# Mutational analysis of an antibody Fv designed against ribosomal protein L7ae

The target is the 50S ribosomal protein L7ae from Ruminococcus, a member of a family of RNA-binding proteins. The site comprises an exposed β-strand, the loop leading into it and the helices on either side.

Target sequence: MNCQQKIINLMTICRKAGKLIIGFDAAKNAVSDGSACCILISEDISDNTLKKIMNISGSIPVIKTGMKCSEAELYFNRKAAVAAVCDKGFARRFGELASQIKG

Starting Fv: VH: QVQLVQSGAEVKETGESLNISCKVSGNNLLFAVISWVRQMPGNGLEWMGRISFFNSKINYRPSFQGHVTISADKSTSTAYLQWRSLKASDTAMYYCARRNFYWSIGSTSFYGLRIWGQGTMVTVSS VL: EIVMTQSPLTLPVTPGAPASISCRSSQSLKDSLGLDLLDWYLQKPGQSPQLLIYLASLRASGVPDRFSGSGSGTDFTLKISRVEAEDVGVYYCMQSLSGSDFGQGTRLEIK

In silico complex, binder last:
Amino acid sequence: MNCQQKIINLMTICRKAGKLIIGFDAAKNAVSDGSACCILISEDISDNTLKKIMNISGSIPVIKTGMKCSEAELYFNRKAAVAAVCDKGFARRFGELASQIKG
Amino acid sequence: QVQLVQSGAEVKETGESLNISCKVSGNNLLFAVISWVRQMPGNGLEWMGRISFFNSKINYRPSFQGHVTISADKSTSTAYLQWRSLKASDTAMYYCARRNFYWSIGSTSFYGLRIWGQGTMVTVSS
Amino acid sequence: EIVMTQSPLTLPVTPGAPASISCRSSQSLKDSLGLDLLDWYLQKPGQSPQLLIYLASLRASGVPDRFSGSGSGTDFTLKISRVEAEDVGVYYCMQSLSGSDFGQGTRLEIK
């Protein structure tokens, strides 16, 4: 729970820095041009969308944030099932938070 | 883009130490996860273990735990497989491979060994 | 450790004919999201293995659409709709739910 809120807070900071790219098509493009360092997905992502993300992610990790799409609307004024993190520093921090939850 | 280049073939004697390497190049090295796979002569593939460059976490197949050491050097982007004392049964082809994963709350799930090194043949004579 | 059992172990095929390889696991390969953590690999003679299929059914980049994967839970199938000479080699399934385990391999041969 604490790590979940930290991930949400980090997403807000990442977006204000212009390094969080929201949306499936935008994330796909960020992966294609090499700017994406990891992909964030919502807790309630559909199986179909999840498989599409896995198919386009290449060699970068996918991180399930624990945030529902509707919760993203509260923070970003839009529903967000998928986002790309386009900065190595932010991606490292997301990875640190995700791995702590794991273990 | 991502490439794995392994160190050259080795001819060794029983009881000697050995360290073979796997250089990882390309984009997105922050989260690289490298697995080692053994193929004994005339046999199938056998997963040995993996290491995450991100947090240095290592997972071994239990049968290899204590027999080999898996490590990485982030500054050179290189993964290593090491024996302190080789046995004749260590004669095999050794591959490194980079795998995908995703994180979710409480778990890591791995999939796809997408990029493979060229292999390192190790021959151990008694 | 999850036991992975492939069948057949040797598969002679006439060029242009379909081929099918079965892989069974000793336990379900579904993760907490319901994804099947099952891959298929081809090792052509003298080469490193290459990924064909991941997550049971997704083709890796550059893999022809004559290759398809199906199945779920404990039973998985790799199909080749029309075998070509370049498809010769040993096919392996691999689970990634708990560590990883390969099947024994299926040697595909042109006859």

All structures and binding effects described here are computed, and none has been measured. Binder residues carry the prefix HC (heavy chain) or LC (light chain) and are numbered sequentially along each chain; unprefixed residues belong to the target. Each mutant is compared with the template, the best design up to that point, which is retained unless a replacement is stated.

## 1. HC N55H/Y102L

HC Asn55 in CDR-H2 has no stable target contact, while HC Tyr102 in CDR-H3 rests against Met54 and Val62. The mutant is predicted to leave stability about unchanged. HC His55 hydrogen-bonds to Ser99, and HC Leu102 retains only Val62. The gain and loss may offset each other, or both may matter little.

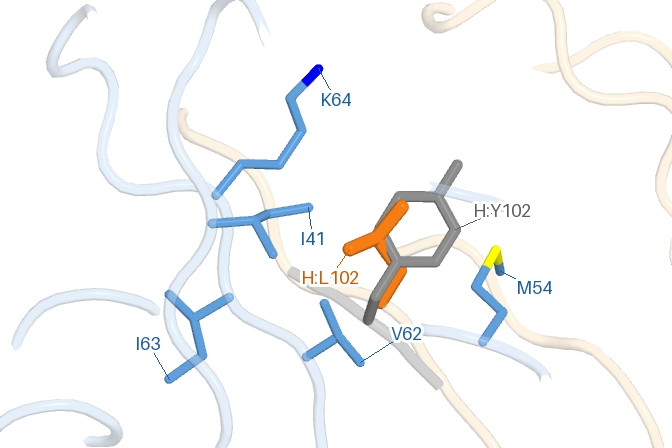
HC Y102L, with the old side chain in gray, the new one in orange and target residues, including Met54 and Val62, in blue. Only one of the repeated predictions is pictured each time, with dashes for its possible hydrogen bonds; the discussion ignores those that don't recur across predictions.

## 2. HC F54L/T108V

HC Phe54 in CDR-H2 lies against Arg92, Gly95 and Glu96 on the target's C-terminal helix; HC Thr108 in CDR-H3 has no consistent partner. The pair is predicted to destabilize the complex greatly. No reliable binding mode emerges. Loss of the flat ring against the helix is a plausible cause, although the mutations are not separated.

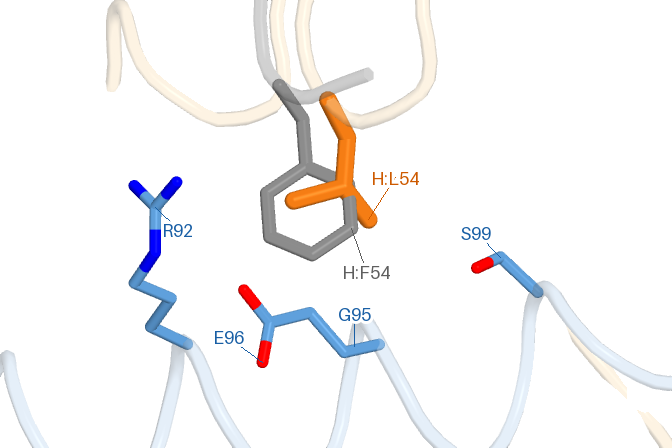
HC F54L beside target Arg92, Gly95, Glu96 and Ser99.

## 3. HC F54L/W103Y/Y111F

Here HC F54L accompanies two CDR-H3 mutations. HC Trp103 pairs its backbone with Val62 and Lys64 and contacts Ile63, Gly95, Ala98 and Ser99, while HC Tyr111 touches Met54. Strong destabilization is predicted. The Fv cannot be placed with confidence, so contacts cannot show which mutation is responsible.

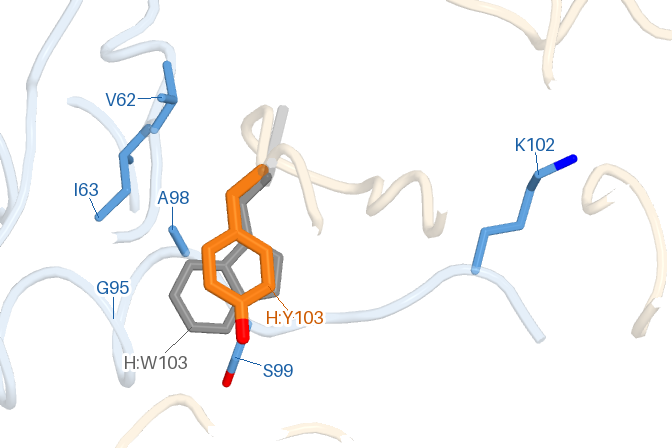
HC W103Y among target Val62, Ile63, Gly95, Ala98 and Ser99.

## 4. HC F54M/S104F/Y111M

This mutant replaces HC Phe54 on the C-terminal helix, HC Tyr111 on Met54, and HC Ser104, which grazes Lys64. It is predicted to destabilize the complex severely. The binding mode is uncertain, and either the removal of interface rings or the added bulk in CDR-H3 could contribute.

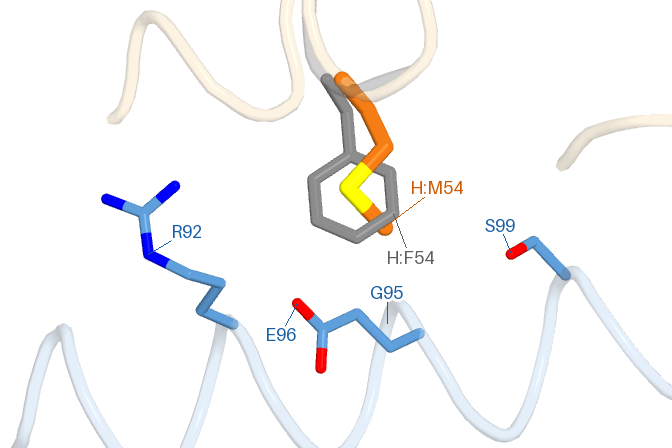
HC F54M, superimposed on the template's pose, near target Arg92, Gly95 and Glu96.

## 5. HC W103I/S104V/I105L

Three consecutive CDR-H3 residues change: HC Trp103 between the target's strand and C-terminal helix, HC Ser104 at the edge of Lys64, and HC Ile105 against Gln4. Together they are predicted to stabilize the complex, and the mutant becomes the template.

HC Ile103 preserves the backbone pairing and the contacts with Ile63 and Ala98. HC Val104 leans on Lys64, and HC Leu105 just reaches Ala98. Elsewhere, LC Leu58 gains Met54 and Asn55, while HC Phe31 loses Gly95 and hydrogen bonds from HC Arg98 to Ser59 and LC Tyr54 to Asn55 disappear. Because β-branched residues favor an extended backbone, isoleucine and valine may support strand pairing, but no mutation can be credited individually.

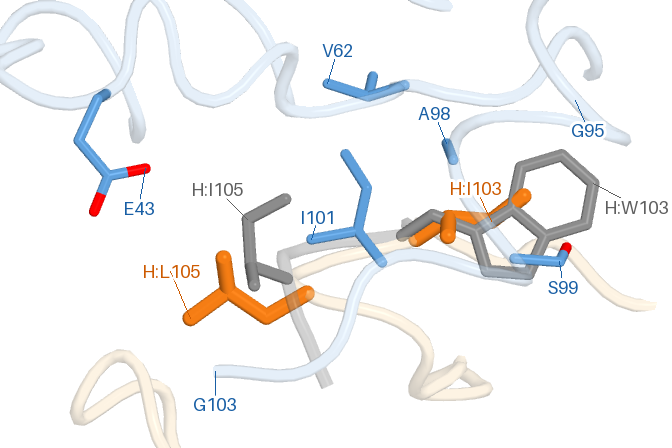
HC W103I/I105L with target Val62, Gly95, Ala98, Ser99 and Ile101.

## 6. HC F54V

HC Phe54, still covering Arg92, Gly95 and Glu96, is now mutated alone. The prediction is a large destabilization. HC Val54 makes no persistent target contact, suggesting that this template depends on a helix contact that valine is too short to supply.

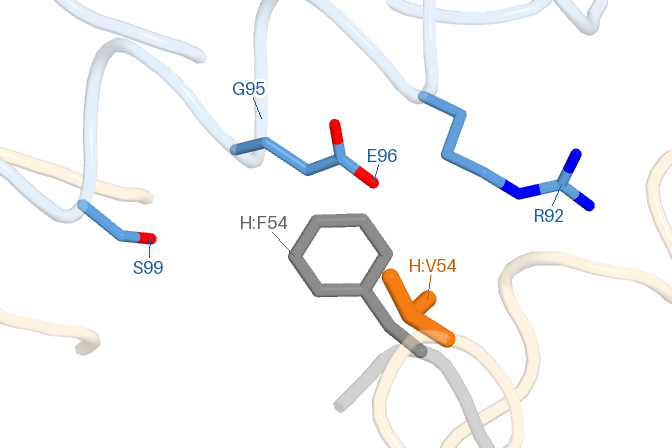
HC F54V opposite target Arg92, Gly95 and Glu96.

## 7. HC L30F/LC L97R

HC Leu30 in CDR-H1 contacts Lys88 and Arg92, whereas LC Leu97 in CDR-L3 has no regular partner. The combination is predicted to stabilize the complex and is carried forward. HC Phe30 lies against Arg92, and LC Arg97 remains unengaged. HC Asn28 gains a hydrogen bond to the Cys37 backbone, while HC Phe54 loses its helix packing. An aromatic ring suits an arginine neighbor and may shift the Fv toward CDR-H1 contacts, though an indirect LC effect is also possible.

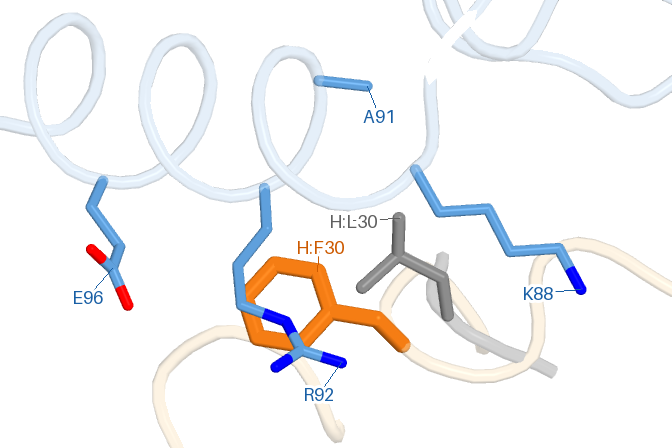
HC L30F near target Lys88, Ala91 and Arg92.

## 8. HC Y102A/Y111N

Both CDR-H3 tyrosines contact Met54, and HC Tyr102 also meets Val62. Replacing them is predicted to destabilize the complex greatly. No dependable pose remains, perhaps because the smaller side chains leave the hydrophobic Met54 poorly covered.

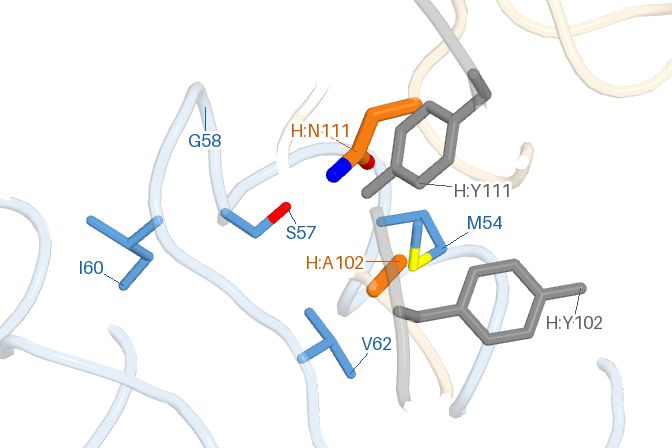
HC Y102A/Y111N around target Met54, Ser57 and Val62.

## 9. HC R99Q

HC Arg99, near the base of CDR-H3, has no lasting contact with the target. Glutamine here is predicted to stabilize the complex and enters the template. HC Gln99 likewise lacks a target partner, but the framework residue LC Tyr54 gains a hydrogen bond to the Asn55 backbone. The effect appears indirect, possibly through loop conformation or reduced positive charge near a lysine-rich target.

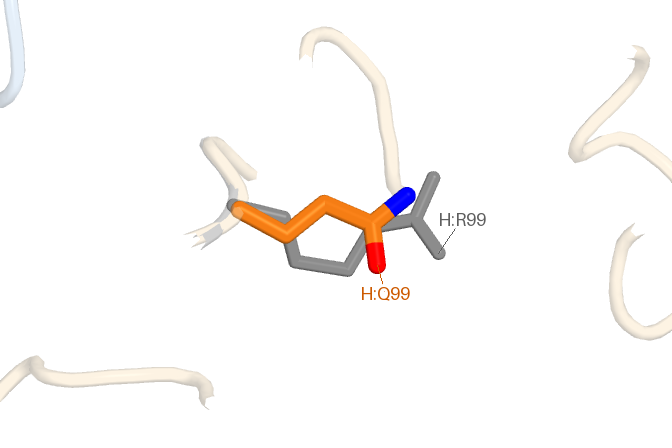
HC R99Q, with no target residue near enough to be shown.

## 10. HC N28M/F31Y/LC L33E

In CDR-H1, HC Asn28 hydrogen-bonds to Cys37 and HC Phe31 sits among Pro61, Ala91 and Gly95; LC Leu33 in CDR-L1 touches Leu50 and Lys64. The mutant is predicted to destabilize the complex. HC Met28 contacts Cys37 and Lys88 without the hydrogen bond, HC Tyr31 adds hydrogen bonds to the Ala91 and Gly95 backbone, and LC Glu33 forms a salt bridge with Lys64 but leaves Leu50. The new polar interactions may not repay the cost of shedding water.

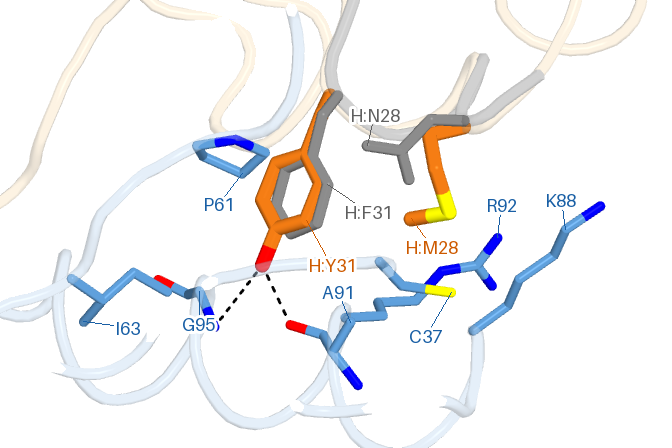
HC N28M/F31Y with target Cys37, Pro61, Lys88, Ala91 and Gly95.

## 11. HC Y111R/LC L35Y

HC Tyr111 covers Met54, and LC Leu35 in CDR-L1 meets Leu50 on the same helix. A large destabilization is predicted. HC Arg111 still contacts Met54 and hydrogen-bonds to its backbone and to Ser57, while LC Tyr35 touches Leu50 and Met54. However, HC Arg114 loses Gly58 and LC Leu33 loses Leu50. Added charge and bulk at this hydrophobic patch may displace neighboring residues.

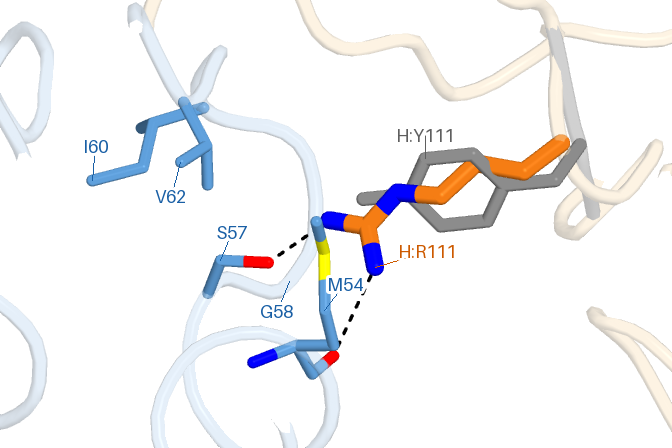
HC Y111R beside target Met54, Ser57 and Gly58.

## 12. LC L58H

LC Leu58 in CDR-L2 lies across Lys51, Met54 and Asn55. Predicted stability is essentially the same with histidine. LC His58 keeps these contacts and hydrogen-bonds to Asn55, but LC Tyr54 loses its bond to that residue and HC Leu105 loses contact with Ile101. The changes may roughly cancel.

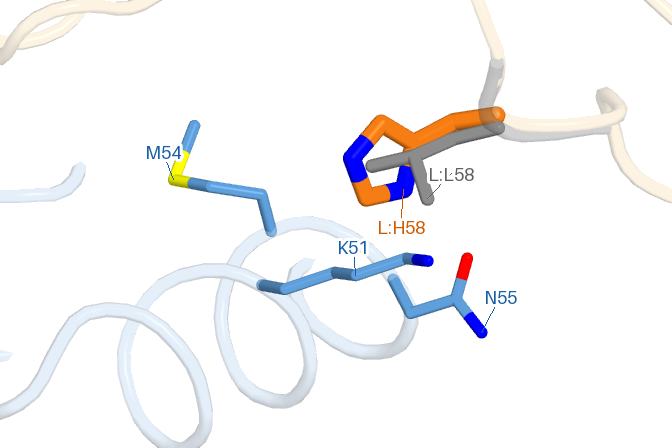
LC L58H against target Lys51, Met54 and Asn55.

## 13. HC F54L/I103L/R114A

In this template HC Phe54 only brushes Ser99, HC Ile103 pairs with the strand, and HC Arg114 in CDR-H3 contacts Ser59 and hydrogen-bonds to the Gly58 backbone. The mutant is predicted to be about neutral. HC Leu103 preserves the pairing and packing, both new leucines reach Gly95, and HC Ala114 disengages. The HC Phe54 ring probably matters less once its helix packing is gone, although compensation among the mutations is possible.

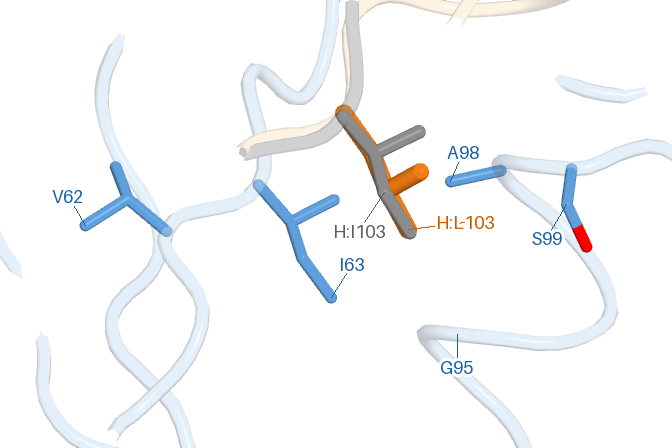
HC I103L among target Val62, Ile63, Gly95 and Ala98.

## 14. HC N100I/LC L58R

HC Asn100 in CDR-H3 hydrogen-bonds to the Gly58 backbone, and LC Leu58 contacts Lys51, Met54 and Asn55. These mutations are predicted to destabilize the complex strongly. HC Ile100 touches Ser59, but its side chain cannot bond to Gly58, and HC Arg114 also loses its bond there. LC Arg58 hydrogen-bonds to Asn55 but leaves Met54. An unsatisfied loop backbone or repulsion from Lys51 could explain the result.

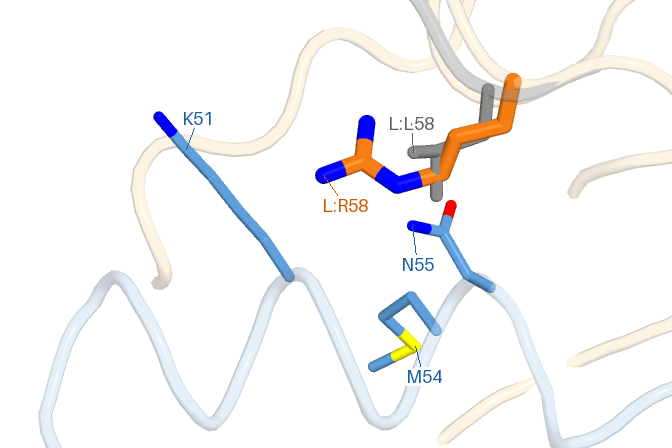
LC L58R near target Lys51, Met54 and Asn55.

## 15. HC F31Y

HC Phe31, enclosed by Pro61, Ala91 and Gly95, receives a hydroxyl group with no accompanying mutation. This is predicted to destabilize the complex. As in mutant 10, HC Tyr31 keeps the packing and hydrogen-bonds to the Ala91 and Gly95 backbone. Those helical backbone groups are probably largely satisfied already, offering little return for burying a hydroxyl.

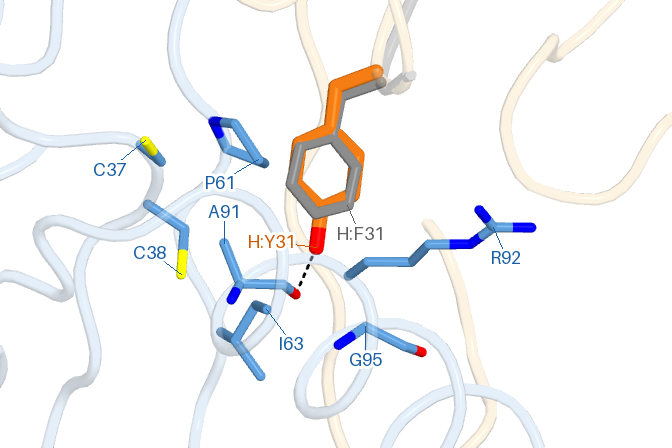
HC F31Y among target Pro61, Ile63, Ala91 and Gly95.

## 16. HC I103W/L105F

HC Ile103 contacts Ile63 and Ala98, and HC Leu105 now rests on Ala98 and Ile101. The aromatic replacements are predicted to destabilize the complex. HC Trp103 retains the strand pairing and adds Gly95, but HC Phe105 moves to Lys64. HC Phe54 regains Gly95 and Glu96, and LC Leu35 reaches Lys51. Together with mutant 5, the result suggests that aliphatic side chains fit this segment better.

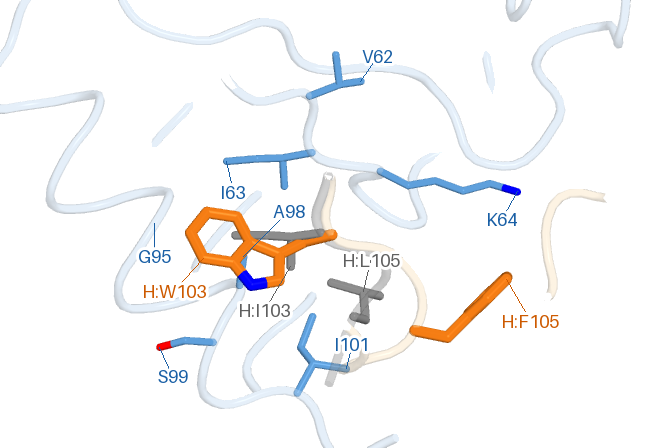
HC I103W/L105F with target Ile63, Lys64, Gly95, Ala98 and Ile101.

## 17. LC L33V

LC Leu33 spans Leu50 and Lys64. Shortening it to valine has no clear effect on predicted stability. LC Val33 keeps only Leu50, and LC Tyr54 loses its hydrogen bond to Asn55, suggesting that neither lost interaction is essential.

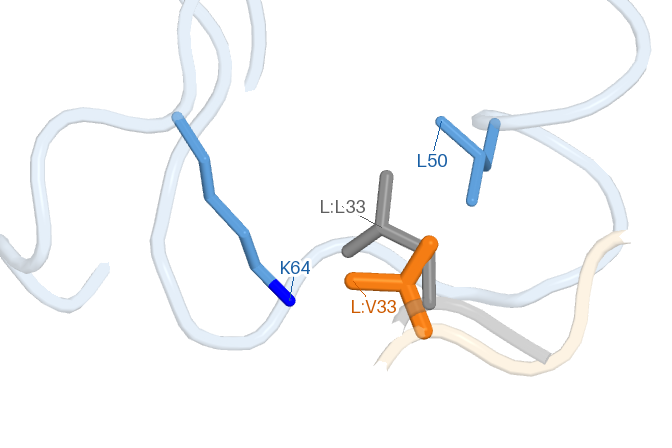
LC L33V beside target Leu50 and Lys64.

## 18. HC Y102T

HC Tyr102 contacts Met54 and Val62. Threonine is predicted neither to stabilize nor to destabilize the complex appreciably. HC Thr102 reaches both residues, although HC Leu105 loses Ile101 and LC Tyr54 loses its bond to Asn55. As in mutant 1, the ring appears dispensable.

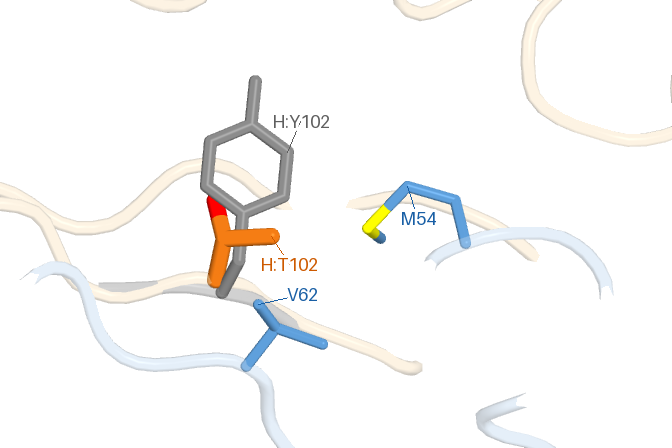
HC Y102T against target Met54 and Val62.

## The final design and what the target favors

The best design is mutant 9, which carries HC L30F/R99Q/W103I/S104V/I105L and LC L97R. Its complex is predicted to be much more stable than the starting one, and its interface is modelled with confidence.

Final Fv: VH: QVQLVQSGAEVKETGESLNISCKVSGNNLFFAVISWVRQMPGNGLEWMGRISFFNSKINYRPSFQGHVTISADKSTSTAYLQWRSLKASDTAMYYCARQNFYIVLGSTSFYGLRIWGQGTMVTVSS VL: EIVMTQSPLTLPVTPGAPASISCRSSQSLKDSLGLDLLDWYLQKPGQSPQLLIYLASLRASGVPDRFSGSGSGTDFTLKISRVEAEDVGVYYCMQSRSGSDFGQGTRLEIK

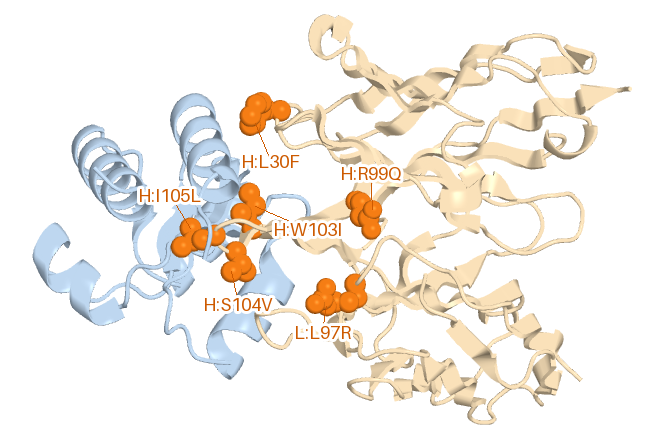
The whole final complex, with the target in pale blue, the binder in pale orange and side chains that differ from the start as orange spheres.

The predictions favor a CDR-H3 that binds through its backbone, with HC Ile103 pairing with Val62 and Lys64 and HC Gly106 with Ala98 and Ile101. Aliphatic side chains are favored as a group at HC 103–105. Along the C-terminal helix, HC 31 prefers phenylalanine to tyrosine, and HC Phe30 is favored in combination with LC Arg97. HC Phe54 is best retained wherever it packs against that helix.

On the other side of the strand, the predictions favor hydrophobic cover for Leu50 and Met54 and a hydrogen-bonding partner, HC Asn100, for Gly58. Every mutant lacking HC Tyr111 or HC Asn100 is predicted to be strongly destabilized, although neither is mutated alone. Glutamine is preferred to arginine at HC 99 despite having no stable target contact. There is more latitude at HC 102 (threonine, and probably leucine), LC 33 (valine) and LC 58 (histidine).

The predictions disfavor trading nonpolar packing for polar or charged groups: the hydrogen bonds and salt bridge made by newly introduced side chains bring no computed gain in any mutant that has them.